Side-chain preferences of a minibinder against a Nostocales association-domain protein

A strand glutamate, offering a negative charge next to a patch of valines and threonines, was the most distinctive residue of the site examined here. The target was a protein from Nostocales annotated as containing a calcium/calmodulin-dependent protein kinase II association domain, and the binder was an 83-residue minibinder. All structures were predicted, and every effect was inferred by comparing modelled interfaces rather than by experiment.

Target sequence: MKTIIARSALASFSAVALACLSIAPTTPVQAQANCPKVTSPQIAELFDRWNKSLQTGDPNAVTQNYAKNAVLLPTVSNKVRQNHAEIQDYFVKFLELKPVGQINDRNIRLYCGVAIDSGTYTFTVVNNGKTEEVQARYTFVYSKVGNQWLIAEHHSSGMPEKITSSAK

Starting binder sequence: NDDDDDDDDVYFVNSRINKSASRARAILALAEQYASSSSPSQRQFLEKLQAMFDGMDDGDDEDLAEFLAIAQRFLDHIIALQQ

Structure prediction before any mutation:
Amino acid sequence: MKTIIARSALASFSAVALACLSIAPTTPVQAQANCPKVTSPQIAELFDRWNKSLQTGDPNAVTQNYAKNAVLLPTVSNKVRQNHAEIQDYFVKFLELKPVGQINDRNIRLYCGVAIDSGTYTFTVVNNGKTEEVQARYTFVYSKVGNQWLIAEHHSSGMPEKITSSAK
Amino acid sequence: NDDDDDDDDVYFVNSRINKSASRARAILALAEQYASSSSPSQRQFLEKLQAMFDGMDDGDDEDLAEFLAIAQRFLDHIIALQQ
């Protein structure tokens, strides 16, 4: 006698197994399939590169971190700097303080060919022979330019809530 | 159970940075800039400070505060000598 347990009805179970795959969270659904690959630690290293360049005392070395058409909105100057000559000019004065930066808090976000690092940082400086700390809020916008990630925009602003500011 | 879906905003690096350790690194970097040209004894002391810092546990706040005080006095001293 046969037969046939034709229920290999197994078909049923197969279908189940496959249905669960539609979710490939591949990511960044935002059509980033061919974007330059970069990690948050690699973007964090770009601050270290910039910070080390400050410690050379050479404004030209600092300026090389910036894209040719970068924009700098600096903490202690009203003038927005929009090219390498203007950016270098800002750092001629800033580097007199021998600044050494440290990140206090940070948020890094990655997009296709762009990365944003923002938070607060503290500079230890030497002013009139004394070490001082200066805190600021920052945004670095990096873009991939050829083989490099360069600063496309840098905004640095003072902390508005000061304990000892102007007694008024 | 961790969801890898939660990192869709790409990488978000939380800065649980120890402020005393960060300040110590800045002071040592400044001391490196000031000590480099003048004195073998300053260079030797700076190397000792760097070794002490490198050997510290980031979680030991009292040792770090004592280290900071020593490093700061050294930096202040070598800055004053160059004036």

In the starting model, binder helix 1 lay across target residues V100, Q102, T124, V126 and E133. Helix 3 reached G129 and T131 of the target, while a loop near the binder's N-terminus touched S40, R106 and N107. Each mutant was made from, and compared with, the best design so far, termed the reference.

1. R23F/I27Q was predicted to weaken binding greatly. In the reference, R23 of binder helix 1 formed a salt bridge with target E133, and I27, a turn further along, grazed T124. The mutant could not be placed reliably on the target, so its contacts were unknown. Phenylalanine cannot pair with a carboxylate, making loss of the bridge a plausible cause, although the polar glutamine at position 27 may have contributed.

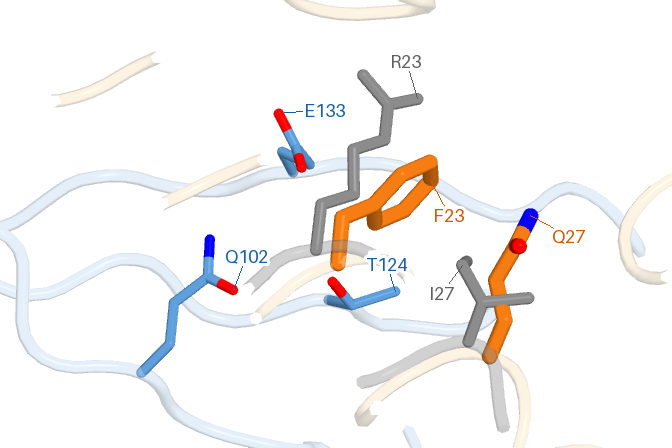
R23F/I27Q beside target Q102, T124 and E133, with old side chains in gray, new ones in orange and target residues in blue. Only one of the repeated predictions is pictured each time, with dashes for its possible hydrogen bonds; the discussion ignores those that don't recur across predictions.

2. For K19D/L75M, the prediction was much weaker binding. Binder K19, in helix 1, had made no lasting contact with the target, and L75, in helix 3, had only brushed T131. No dependable arrangement emerged for the mutant. These sparse contacts did not explain so large a loss, though the charge reversal or altered packing within the binder might have been involved.

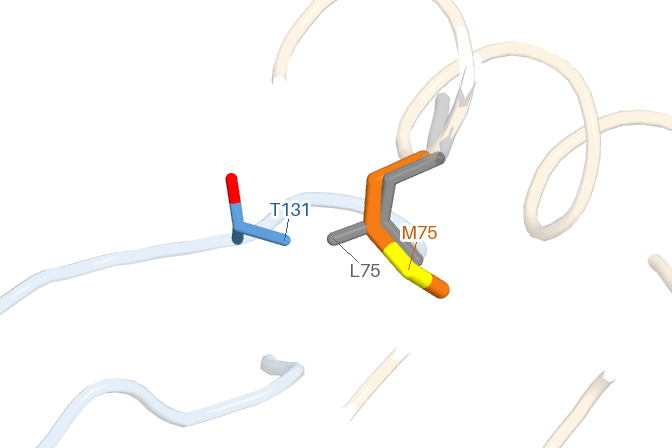
L75M shown with target T131.

3. D8V/F12L/Y34G was predicted to weaken binding severely. In the binder's loop, D8 had been free of the target and F12 had rested on target N107; Y34, in helix 1, had packed against K98 and V126. The mutant's position was left uncertain. It lacked both aromatic rings and carried a glycine, which tends to destabilize helices, but no single change could be blamed.

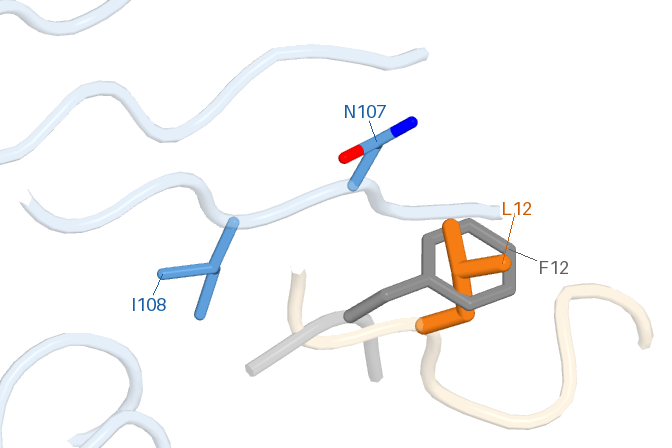
F12L shown with target N107 and I108.

4. Predicted binding weakened sharply with Q72E/I79Y/Q83P. In binder helix 3, Q72 had hydrogen-bonded to target T131 and I79 had packed on V126 and G129, while the terminal Q83 lightly touched G129. The mutant yielded no trustworthy complex. Glutamate lacks the hydrogen-bond donor of glutamine, tyrosine may have been too bulky against the target loop, and proline may have disturbed the end of the helix; these possibilities were not separated.

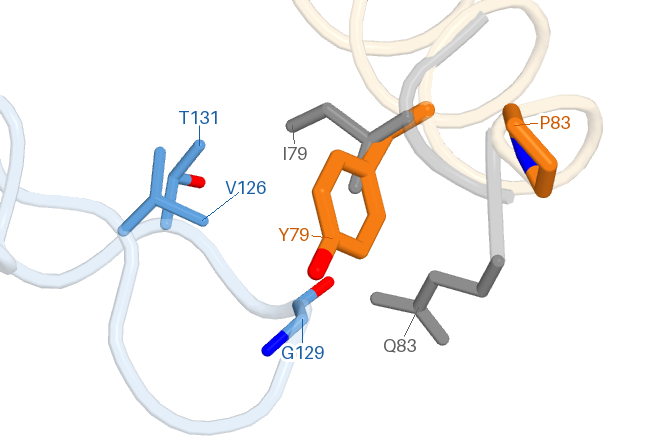
I79Y/Q83P near target V126, G129 and T131, with the mutant superposed on the earlier design's pose.

5. L30I was predicted to strengthen binding. At this helix 1 position, isoleucine packed on the same target residues as leucine had: K98, V100, T124 and V126. Elsewhere, binder V13 gained a main-chain hydrogen bond with target R106 and Q33 came to rest on K98, while Y34 lost contact with V126. Isoleucine branches closer to the backbone, and this shape may have seated the helix better on the largely nonpolar patch. The mutant became the reference.

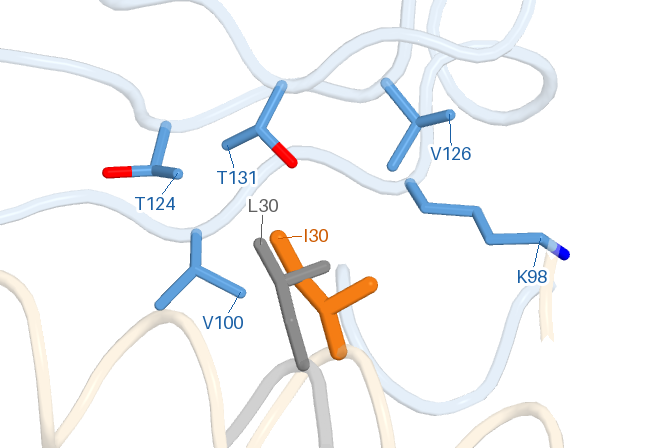
L30I among target K98, V100, T124, V126 and T131.

6. S22N left predicted binding essentially unchanged. Serine and asparagine at this position in binder helix 1 both lay against target Q102. The added amide found no hydrogen-bonding partner, perhaps because it was too short, and the change was not kept.

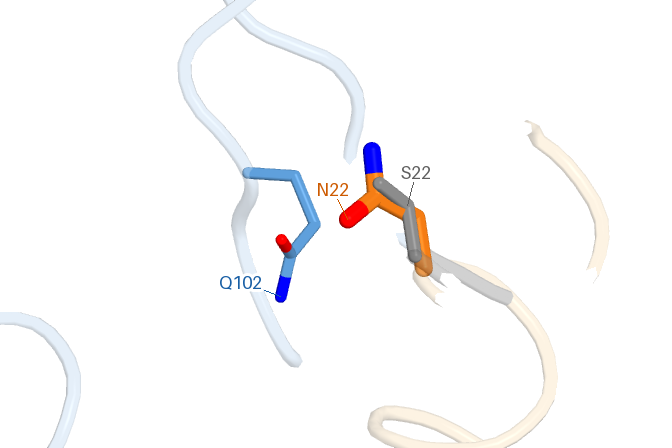
S22N shown with target Q102.

7. With V13M/S22R/S36R, binding was predicted to strengthen. Where serine had simply packed on target Q102, binder R22 kept that packing and added hydrogen bonds to Q102, N104 and the backbone of I103. R36, further along helix 1, bonded to the backbone of target Q55 and T56, whereas S36 had made no steady contact. In the loop, M13 gave up valine's packing and main-chain bond with R106 and only skimmed target residues 103 to 106. Binder Y34 also regained V126. The reach and hydrogen-bond donors of the arginines offered the likeliest explanation, although none of the changes was tested alone. All three were carried forward.

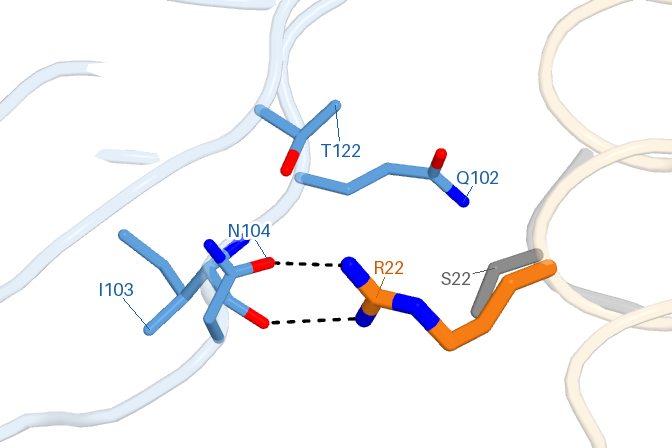
S22R shown with target Q102, I103, N104 and T122.

8. A large weakening of binding was predicted for D9W/Y11V. In this reference, the binder's loop ran along the target: D9 packed on L110, and Y11 contacted S40, P41, R106 and I108, forming a main-chain hydrogen bond with the last. No reliable placement was found for the mutant. Valine probably could not cover the surface spanned by tyrosine, and the bulky tryptophan may also have displaced the loop.

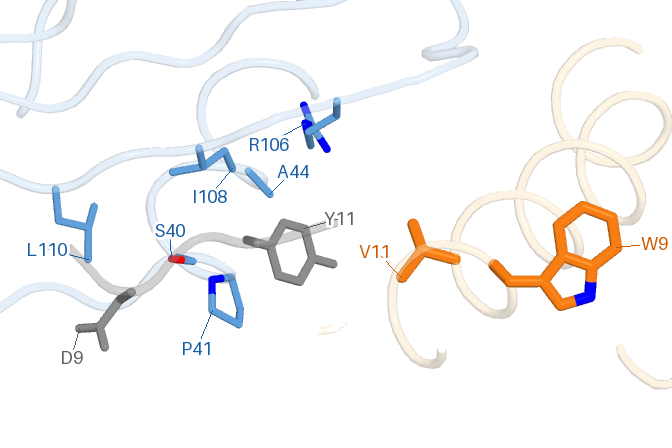
D9W/Y11V near target S40, P41, A44, R106, I108 and L110, with the mutant superposed on the earlier design's pose.

9. I17K made no appreciable difference to predicted binding. Neither isoleucine nor lysine at this binder loop position held a contact with the target, consistent with its tolerating very different chemistry. The reference was retained.

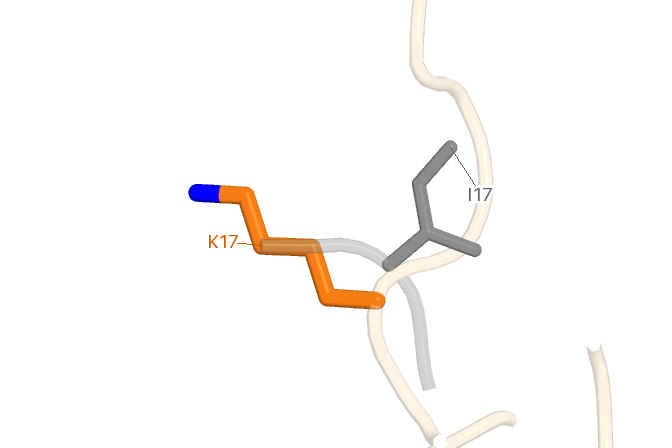
I17K, with no target residue near enough to be drawn.

10. I17K/R25Q was predicted to strengthen binding. Binder K17 again stayed clear of the target, but Q25 in helix 1 hydrogen-bonded to target Q102, which the arginine had hardly touched. The binder shifted, bringing its V10 onto target P41 and drawing Y34 off V126. Since I17K alone had been neutral, the gain was most reasonably assigned to R25Q, whose amide can both donate to and accept from another glutamine. Both changes entered the reference.

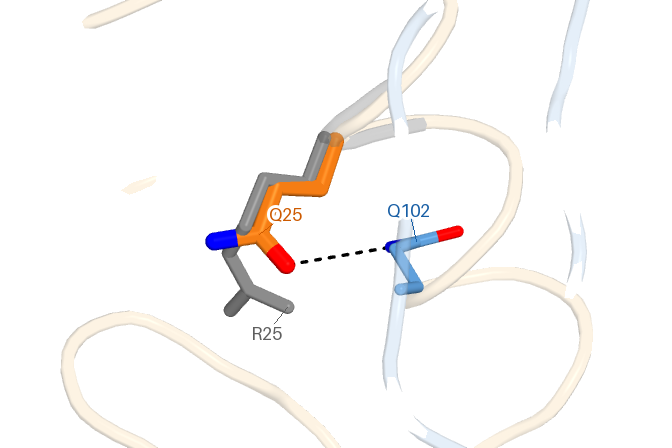
R25Q shown with target Q102.

11. Predicted binding stayed about level with D57S/Q82S. Binder positions 57, in a loop, and 82, in helix 3, had no persistent target contact before or after the changes. The serines apparently neither added nor removed anything useful, and they were not adopted.

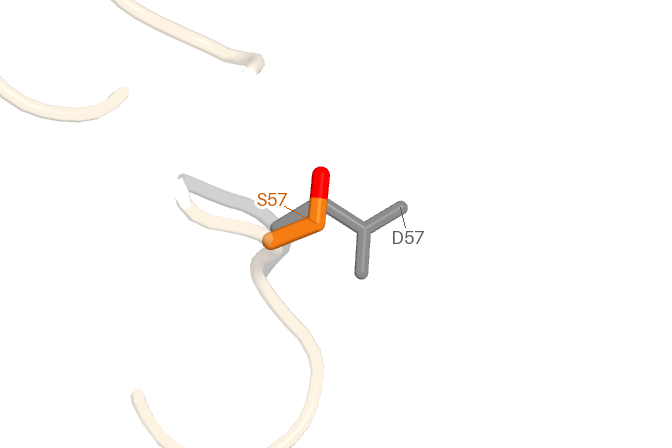
D57S, with no target residue close enough to appear.

12. R23N/Q33D was predicted to weaken binding drastically. In binder helix 1, R23 had supplied the salt bridge to target E133, and Q33 had packed on Q55 and K98. The mutant had no convincing position on the target. Asparagine lacks the charge and length of arginine, while aspartate may have been too short to replace glutamine's packing, despite the nearby lysine. As in the first mutant, removal of R23 accompanied a large loss, which suggested, without isolating it, an important role for the bridge.

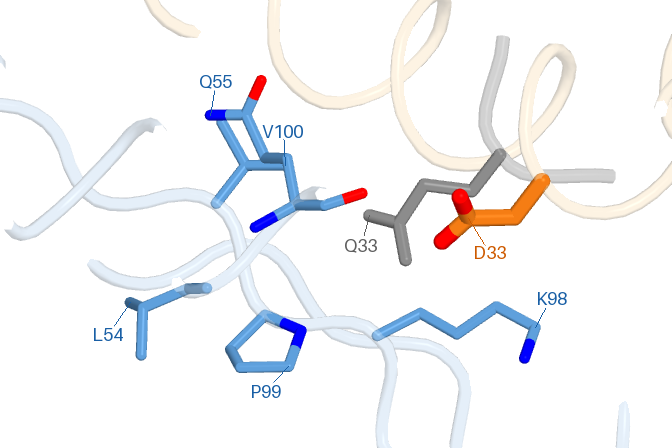
Q33D near target L54, Q55, K98, P99 and V100, with the mutant superposed on the earlier design's pose.

13. Binding was predicted to weaken with D9G/R16F/Q72E. In the binder's loop, D9 no longer had a steady contact in the reference, and G9 only grazed target I108 and R109; position 16 stayed off the target with either side chain. In helix 3, E72 lost the hydrogen bond that glutamine had made to target T131, and binder V10 also left P41. The lost bond was a plausible cause, particularly as the earlier mutant containing Q72E had also fared poorly, but the accompanying changes left this uncertain.

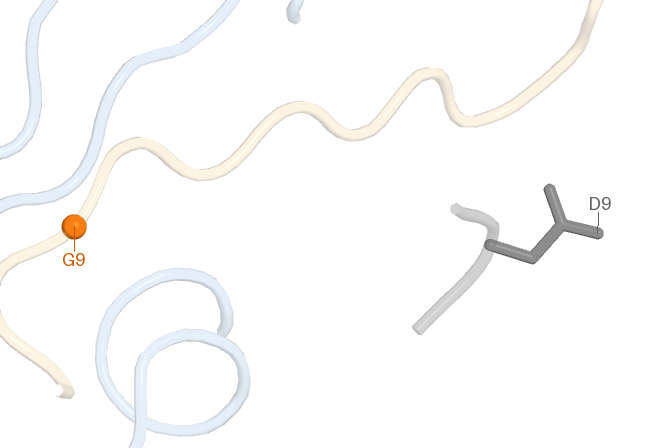
D9G, with the old binder superposed on the new pose and no target residue near enough to be drawn.

14. D8A/I27L had little effect on predicted binding. Binder loop position 8 remained out of contact, and L27 in helix 1 packed on target T131 as isoleucine had. Binder R23 gained a hydrogen bond to T131 without evident benefit. Either aliphatic side chain thus seemed adequate at position 27, and the reference stood.

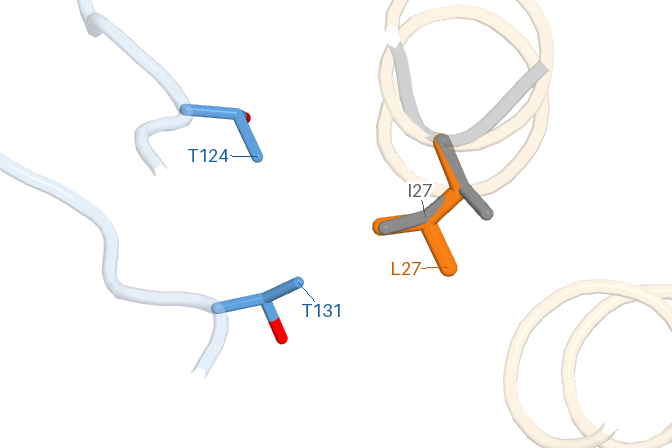
I27L shown with target T124 and T131.

15. D9G alone was predicted neither to strengthen nor to weaken binding noticeably. Neither residue at this loop position held a target contact, although the binder shifted, its V10 leaving target P41 and its Y11 leaving S40. These peripheral contacts therefore appeared dispensable, and the loss in mutant 13 more probably arose from R16F or Q72E. The change was not kept.

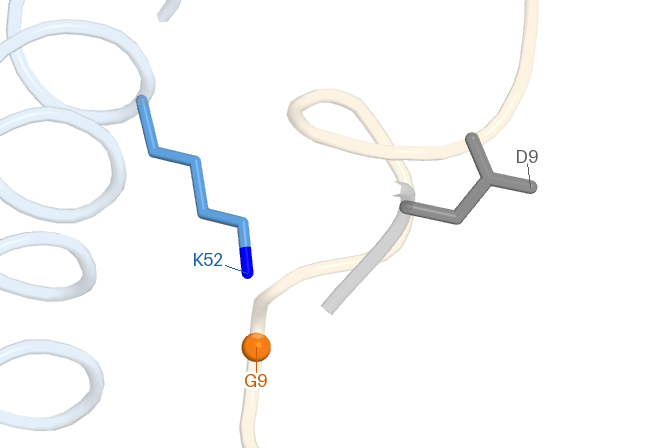
D9G near target K52, with the old binder superposed on the new pose.

The best design overall was mutant 10, which carried V13M/I17K/S22R/R25Q/L30I/S36R relative to the start. Its interface was modelled with confidence, and it was predicted to bind far more strongly than the starting design.

Final binder sequence: NDDDDDDDDVYFMNSRKNKSARRAQAILAIAEQYARSSSPSQRQFLEKLQAMFDGMDDGDDEDLAEFLAIAQRFLDHIIALQQ

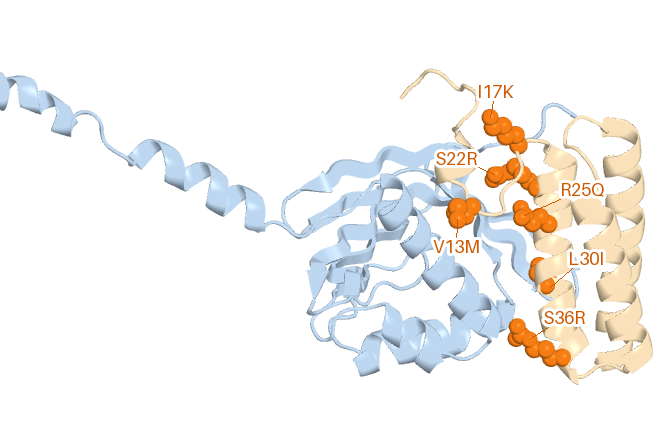
The whole final complex, with the target in pale blue, the binder in pale orange and side chains that differ from the start as orange spheres.

Taken together, the predictions favored a binder whose helix 1 presented a nonpolar center with long polar side chains around it. Target V100, T124 and V126 were covered by binder A26, A29 and I30, with isoleucine preferred to leucine at position 30, while either served at position 27 against T131. Around this center, the favored designs had R23 paired with target E133, R22 reaching Q102 to N104, Q25 bonded to Q102, and R36 bonded to the backbone of Q55. They also retained binder Q33 and Y34 against target K98, Q72 and I79 against T131 and V126 respectively, and the aromatic Y11 and F12 near R106.

The predictions disfavored mutants that removed the charge of R23, shrank the aromatic residues, put acidic side chains at binder positions 19, 33 or 72, or placed a tyrosine at position 79. Each of these was tried only alongside other changes, so they amounted to cautions rather than isolated effects. The changes D8A, D9G, I17K, D57S and Q82S, at positions without steady contacts in the final design, were tolerated but brought no evident gain in predicted binding.